# An antibody against a Clostridioides difficile peptidoglycan-binding domain

The starting design is an antibody Fv that sits mainly on surface loops of a peptidoglycan-binding domain-containing protein from Clostridioides difficile.

Target sequence: IIRYKKGYVFEVTGPKSYTLNVSNTVVGYNRVESGNPVHLVQLLCRTLDGSSIDDDSEFGPATYNAVKSLQGRLGLTRDGIVGRSHLASCRRALLEKRLSH

Starting design: VH: QVQLVQSGGEVKKPGASVKVSCKASGYSFDNNTISWVRQAPGQGLEWMGWIAPNSGKTKYAQKVQGRVSMTIDTHTSTANMELRSLRSDDTAVYYCAKPPYVLLPSGQLLYKDVWGQGTTVTVSS VL: DVVMTQSPLSLPVTLGQPASISCRSSQSLLDGAGINWLSWFQQRPGQSPRRLIYKGSKLVSGVPDRFSGSGSGTDFTLKISRVEAEDVGVYYCMQDYTRAYTFGGGTKVEIK

The predicted pose of the binder on its target:
Amino acid sequence: IIRYKKGYVFEVTGPKSYTLNVSNTVVGYNRVESGNPVHLVQLLCRTLDGSSIDDDSEFGPATYNAVKSLQGRLGLTRDGIVGRSHLASCRRALLEKRLSH
Amino acid sequence: QVQLVQSGGEVKKPGASVKVSCKASGYSFDNNTISWVRQAPGQGLEWMGWIAPNSGKTKYAQKVQGRVSMTIDTHTSTANMELRSLRSDDTAVYYCAKPPYVLLPSGQLLYKDVWGQGTTVTVSS
Amino acid sequence: DVVMTQSPLSLPVTLGQPASISCRSSQSLLDGAGINWLSWFQQRPGQSPRRLIYKGSKLVSGVPDRFSGSGSGTDFTLKISRVEAEDVGVYYCMQDYTRAYTFGGGTKVEIK
């Protein structure tokens, strides 16, 4: 489960829980391509767009396509790059689903 | 320094099970996948599957589907692979490996492939 | 599964001469962002494998620049510009375009 906390801080609850501040993180090809930031992005795609991708913390073709799909849903440029504007739209969508705290 | 250290070699009879462990150290244990690859004597590399530490999600190669289980113990930073109903053609060296990204304490991403030393499993009647 | 076919199976080489290894996949490994999801691995005798090349042509940190990868889509090549004694071993291509990874059959490089 993913929840918005404040600013660019997101909380992930699962088999291992963590909190991330992604205010200065860019996920995508030739940016951050693995680890918890990618896992967060995969969970956003699953939560906000109903994606069926594996949340395996690896940014590859499936995650790239899922990000572009979510970007389309959010009215963003479909470039597969998750930066501050993408994350800001995600936090608004999480608030609308009451996935915050 | 990033390391993957595997459990010692094992000799098993057909029909038994084997569990190979892979302990990670020297990096932030985050949500990186751990892959398992085996190599029969004189043969090539064969991917067996991967497991994602945070979600526990797995994907297995079709050839071992139904006989393999991969798990993670986050307290010990240890990945485990269990292969059941062993056959003689399961005789191989089993490797664990992690994706090439390494996050240094500085925050820099370093593209470096990390493999365990290998664990020899011999299945003989 | 994606089938990866390497050639040649055995490659005897002379020290200091170039070497070239081919890999063909049963489907394109090129994604919509222009990334080729192909890696090359080296396995020296008695050692664990190590990745040399990722994303078709990018060199892994610490790998000598005499190694290079080229190709796109279904056809890929690993080149060693000048073979050294430490380059003896078996070389594998691997696709990670799908999350069900597959390796090529290997190419044994040996000094003649």

Numbering runs sequentially along each chain. The heavy chain covers the target's acidic loop, Asp54 to Glu58, and the stretch from Glu33 to Asn36. The light chain rests on target Tyr29, Pro61 and Tyr64 and forms salt bridges to Glu33 and Asp56.

All structures and binding effects here are computed, not measured. Each round mutates the best design so far, called the parent, and is compared with it.

## The acidic loop

Q: In round 1, what does heavy-chain T33R do?

A: Predicted binding is unchanged, so the parent stays. Threonine packs on target Asp56 and Glu58 and hydrogen-bonds to Glu58. Arginine keeps the packing but trades that bond for a salt bridge to Asp56, while some neighbouring packing disappears. Gains and losses may cancel.

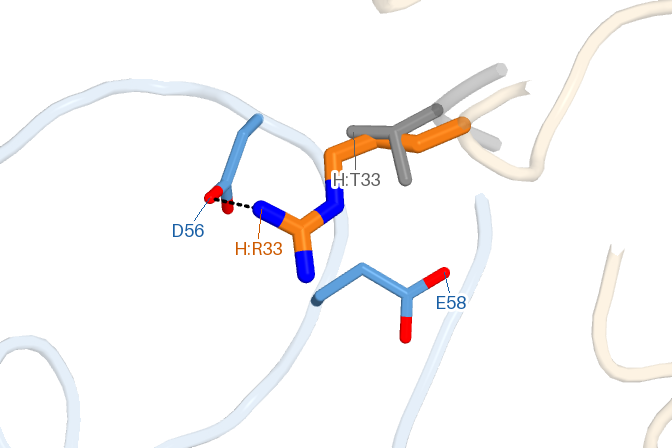
Heavy-chain T33R beside target Asp56 and Glu58, with the old side chain gray, the new one orange and target residues blue. These views use one predicted model apiece and draw its polar contacts as dashes; some don't hold up in repeat predictions, and the text doesn't count them.

Q: How does heavy-chain A52P fare in round 2?

A: It reduces predicted binding and is dropped. Alanine packs against target Asp56, whereas the proline variant cannot be placed reliably. Proline's rigid ring may distort this loop.

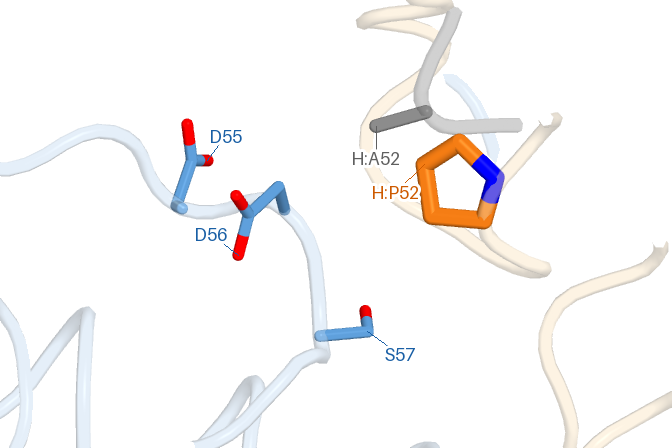
Heavy-chain A52P with target Asp55, Asp56 and Ser57.

## Around target Glu33 and its neighbours

Q: Round 3 tries heavy-chain Y101M. What follows?

A: Predicted binding is unchanged, and tyrosine stays. Its ring lies against target Glu33 and Ser34, while methionine reaches only Glu33. The ring therefore seems dispensable.

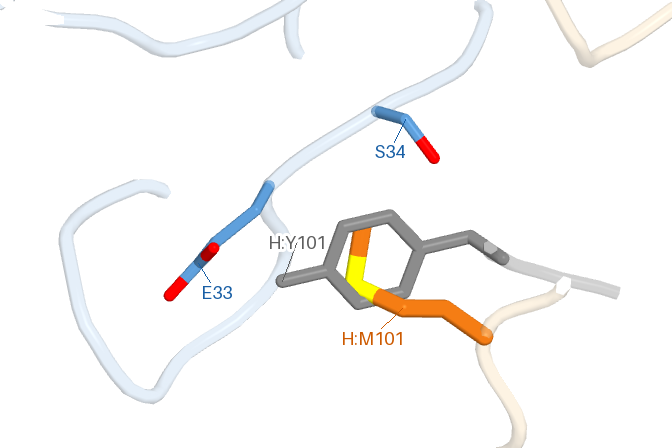
Heavy-chain Y101M with target Glu33 and Ser34.

Q: What about heavy-chain L109Y in round 4?

A: Predicted binding is improved, making this the parent. Leucine only grazes target Arg31, but tyrosine packs on Val32. The larger side chain probably spans a gap to reach this nonpolar neighbour.

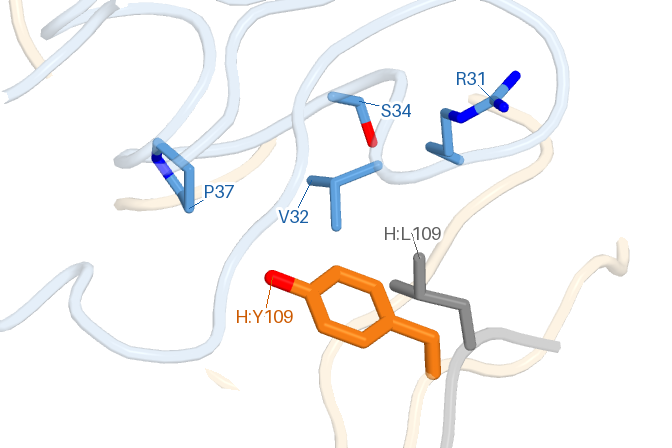
Heavy-chain L109Y with target Arg31, Val32, Ser34 and Pro37.

Q: Round 5 combines heavy-chain A52L and Y101W with light-chain G32P. What happens?

A: Predicted binding is greatly reduced, and all are discarded. In the parent, these residues respectively contact target Asp56, contact Glu33 and skim Tyr64. The variant's placement is too uncertain to read new contacts. Added bulk or a stiffened loop could be responsible.

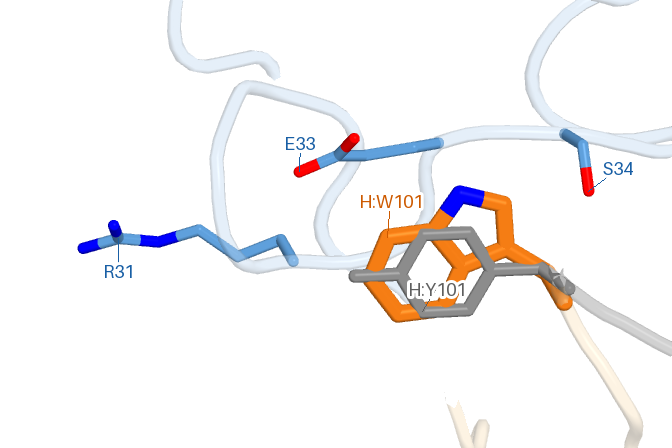
Heavy-chain Y101W with target Arg31, Glu33 and Ser34.

## From target Gly35 to Glu58

Q: What comes of heavy-chain N31E, T33K and P99M in round 6?

A: Together they improve predicted binding and are carried forward. Like the asparagine before it, heavy-chain Glu31 contacts target Gly35 and the Asn36 backbone. It gives up a backbone hydrogen bond to Gly35 but adds packing and a side-chain bond to Asn36.

Heavy-chain Lys33 replaces threonine's hydrogen bond with salt bridges to both target Asp56 and Glu58, where arginine bridged only Asp56. Methionine loses proline's packing on Glu58, and heavy-chain Lys59 gains a salt bridge to Asp54. Better charge pairing is a plausible explanation, though no mutation is isolated.

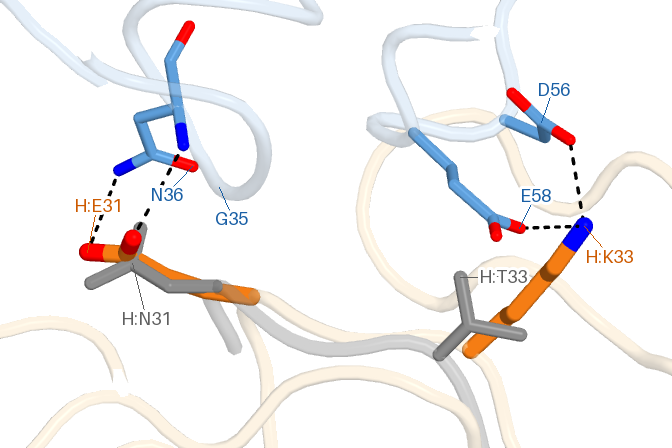
Heavy-chain N31E and T33K with target Gly35, Asn36, Asp56 and Glu58.

Q: Does heavy-chain Y101F matter in round 7?

A: It leaves predicted binding unchanged and is not kept. In this parent, tyrosine hydrogen-bonds to target Glu33. Phenylalanine lacks the hydroxyl but still packs on Glu33 and Ser34. As with methionine, the bond appears optional.

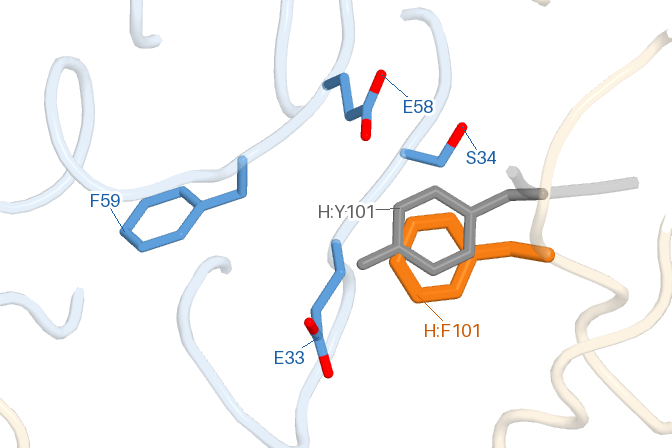
Heavy-chain Y101F with target Glu33, Ser34, Glu58 and Phe59.

## The light chain at target Tyr29

Q: What is the effect of light-chain A33G in round 8?

A: Predicted binding is unchanged, so alanine remains. Its methyl group packs on target Tyr29 and Tyr64, which glycine hardly reaches. That small contact apparently contributes little.

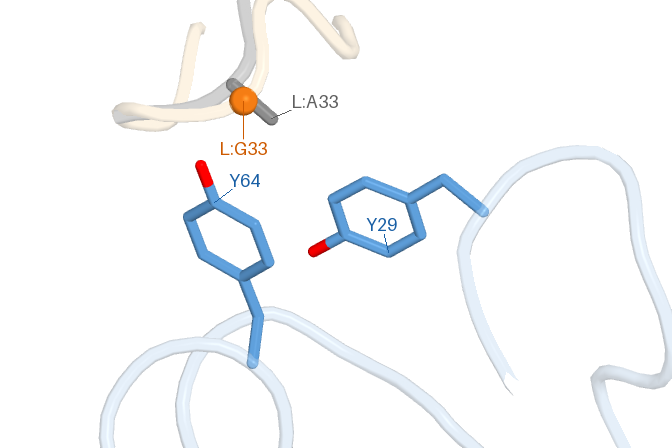
Light-chain A33G with target Tyr29 and Tyr64.

Q: And light-chain D31N in round 9?

A: The parent stays, with predicted binding unchanged. Both aspartate and asparagine hydrogen-bond to target Tyr29 and pack on Pro61, suggesting that the negative charge is unnecessary.

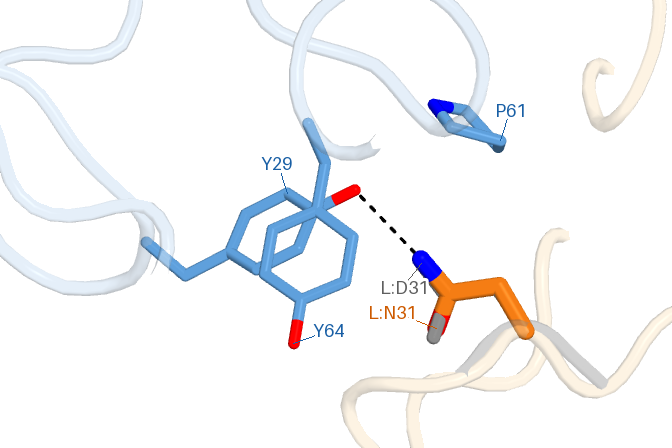
Light-chain D31N with target Tyr29, Pro61 and Tyr64.

## Between target Lys16 and the acidic loop

Q: Round 10 joins heavy-chain P53R and N54R with light-chain A33G. How do they fare?

A: Predicted binding is reduced, and the set is dropped. Heavy-chain Pro53 brushes target Lys16, while its replacement finds no lasting partner. Heavy-chain Asn54 packs on Lys16 and His39 and hydrogen-bonds to Asn36. Arginine there keeps the His39 contact, loses the bond and brings positive charge near Lys16.

Light-chain glycine again loosens contact with the target tyrosines. Since it was neutral alone, suspicion falls on the arginines.

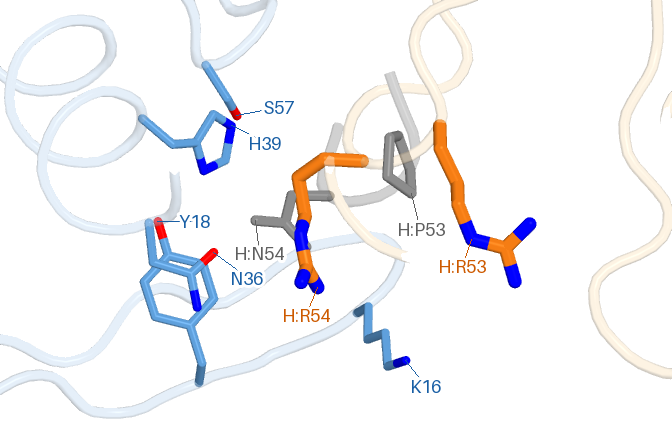
Heavy-chain N54R and P53R with target Lys16, Tyr18, Asn36, His39 and Ser57.

Q: What does heavy-chain K57R do in round 11?

A: It improves predicted binding and joins the parent. Both side chains pack on target Asp54, form a salt bridge to Asp55 and lie near the like-charged Arg46. The contacts do not explain the gain, though arginine's broad charged tip may meet the aspartate better.

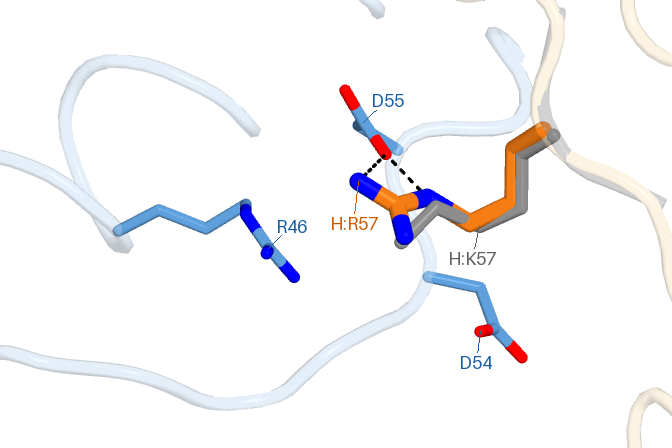
Heavy-chain K57R with target Arg46, Asp54 and Asp55.

Q: Round 12 brings heavy-chain K33R, W50F and R57Q. What results?

A: Predicted binding is reduced, so none is kept. Arginine at position 33 retains lysine's salt bridge to target Asp56 but loses the one to Glu58. Phenylalanine covers Asp56 but, unlike tryptophan, misses Asp54. Neutral glutamine still packs on Asp54 but gives up the Asp55 salt bridge. Each plausibly loosens the hold on the acidic loop, though their shares are unknown.

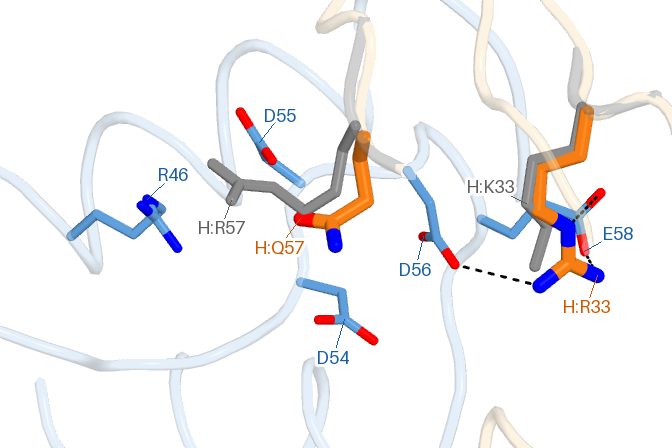
Heavy-chain K33R and R57Q with target Arg46, Asp54, Asp55, Asp56 and Glu58.

Q: How about heavy-chain P100N in round 13?

A: Predicted binding is unchanged, and proline stays. Neither residue makes sustained contact with the target, which may explain the tolerance despite some packing lost elsewhere.

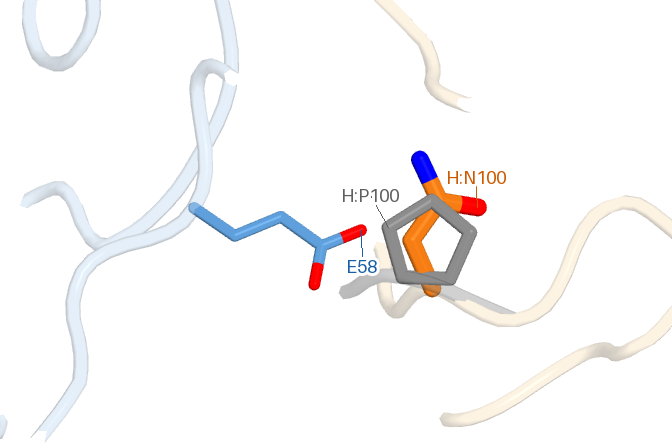
Heavy-chain P100N with target Glu58.

Q: What happens with heavy-chain S55K in round 14?

A: Predicted binding is sharply reduced, and serine is retained. Serine packs on target His39 and hydrogen-bonds to the Asp55 backbone. Lysine does neither and merely grazes Pro15, while heavy-chain Asn54 loses its bond to Asn36. Even beside an acidic loop, a long positive side chain seems a poor substitute for a small polar one that fits.

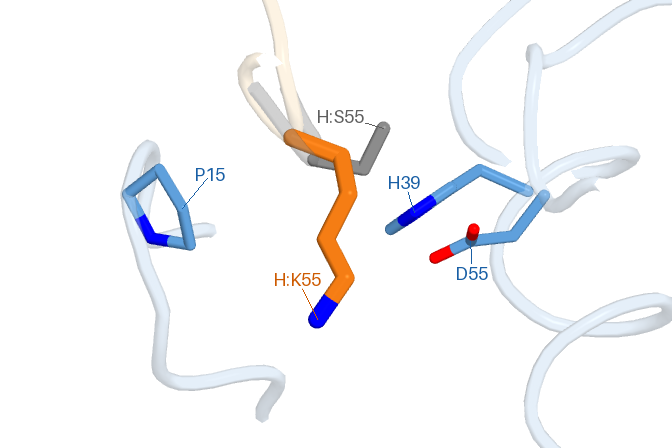
Heavy-chain S55K with target Pro15, His39 and Asp55.

Q: Round 15 combines heavy-chain A52L and P53D with light-chain I35V. What is the outcome?

A: Predicted binding is greatly reduced, and the parent stands. Leucine extends alanine's contact with target Asp56 to Asp55. Aspartate turns proline's faint touch on Lys16 into a salt bridge, and valine keeps isoleucine's packing on Tyr29. However, heavy-chain Glu31 loses its packing on Gly35 and its bonds to Asn36.

The new contacts may come at the cost of shifting the heavy chain. Leucine also featured in round 5, making it a suspect, but it is never tested alone.

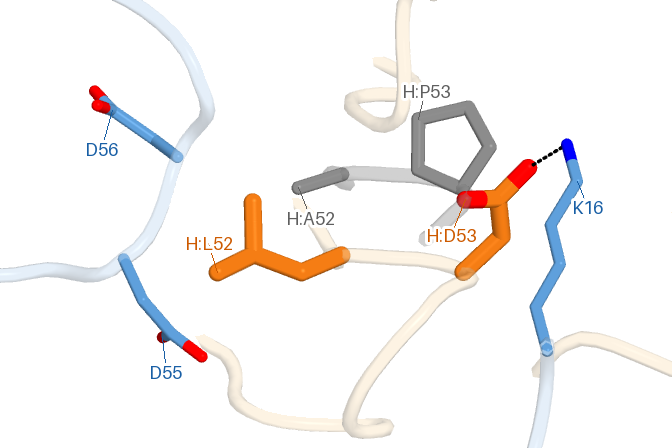
Heavy-chain A52L and P53D with target Lys16, Asp55 and Asp56.

## What this target wants

The best design is the one from round 11, carrying heavy-chain N31E, T33K, K57R, P99M and L109Y. Its predicted binding is greatly improved over the start, with moderate confidence in the modelled interface.

Final design: VH: QVQLVQSGGEVKKPGASVKVSCKASGYSFDENKISWVRQAPGQGLEWMGWIAPNSGRTKYAQKVQGRVSMTIDTHTSTANMELRSLRSDDTAVYYCAKMPYVLLPSGQYLYKDVWGQGTTVTVSS VL: DVVMTQSPLSLPVTLGQPASISCRSSQSLLDGAGINWLSWFQQRPGQSPRRLIYKGSKLVSGVPDRFSGSGSGTDFTLKISRVEAEDVGVYYCMQDYTRAYTFGGGTKVEIK

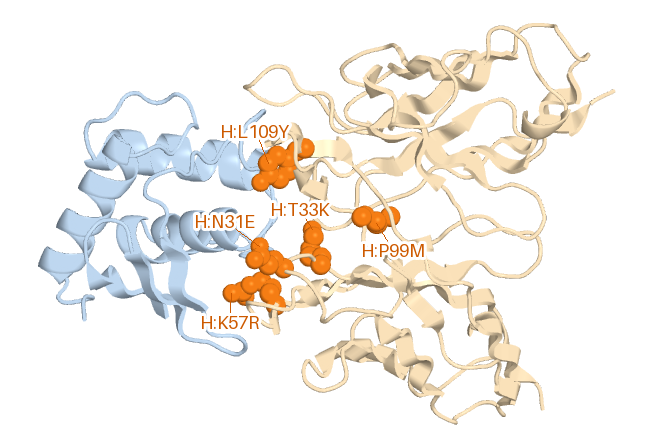
The final complex, with the target pale blue, the binder pale orange and side chains that differ from the start as orange spheres.

The predictions favor positive side chains that reach the target's acidic loop: heavy-chain Lys33, Arg57 and Lys59 and light-chain Arg99, with heavy-chain Trp50 packing alongside. They also favor an aromatic at heavy-chain 109 against target Val32, and hydrogen-bonding partners for target Asn36 at heavy-chain 31 and 54. Of the adopted mutations, only L109Y and K57R are tested alone.

Light-chain Ile35, Trp37 and Tyr97 cover the target's Tyr29 and Pro61 patch, and light-chain Lys55 pairs with Glu33, though their importance is not isolated. Heavy-chain 100 and 101 and light-chain 31 and 33 tolerate the single substitutions tried.

The predictions argue for keeping heavy-chain Ala52 and Ser55 small. Avoid proline at 52 and lysine at 55 and, more tentatively, leucine at 52, replacement of heavy-chain Pro53, and positive charge near target Lys16.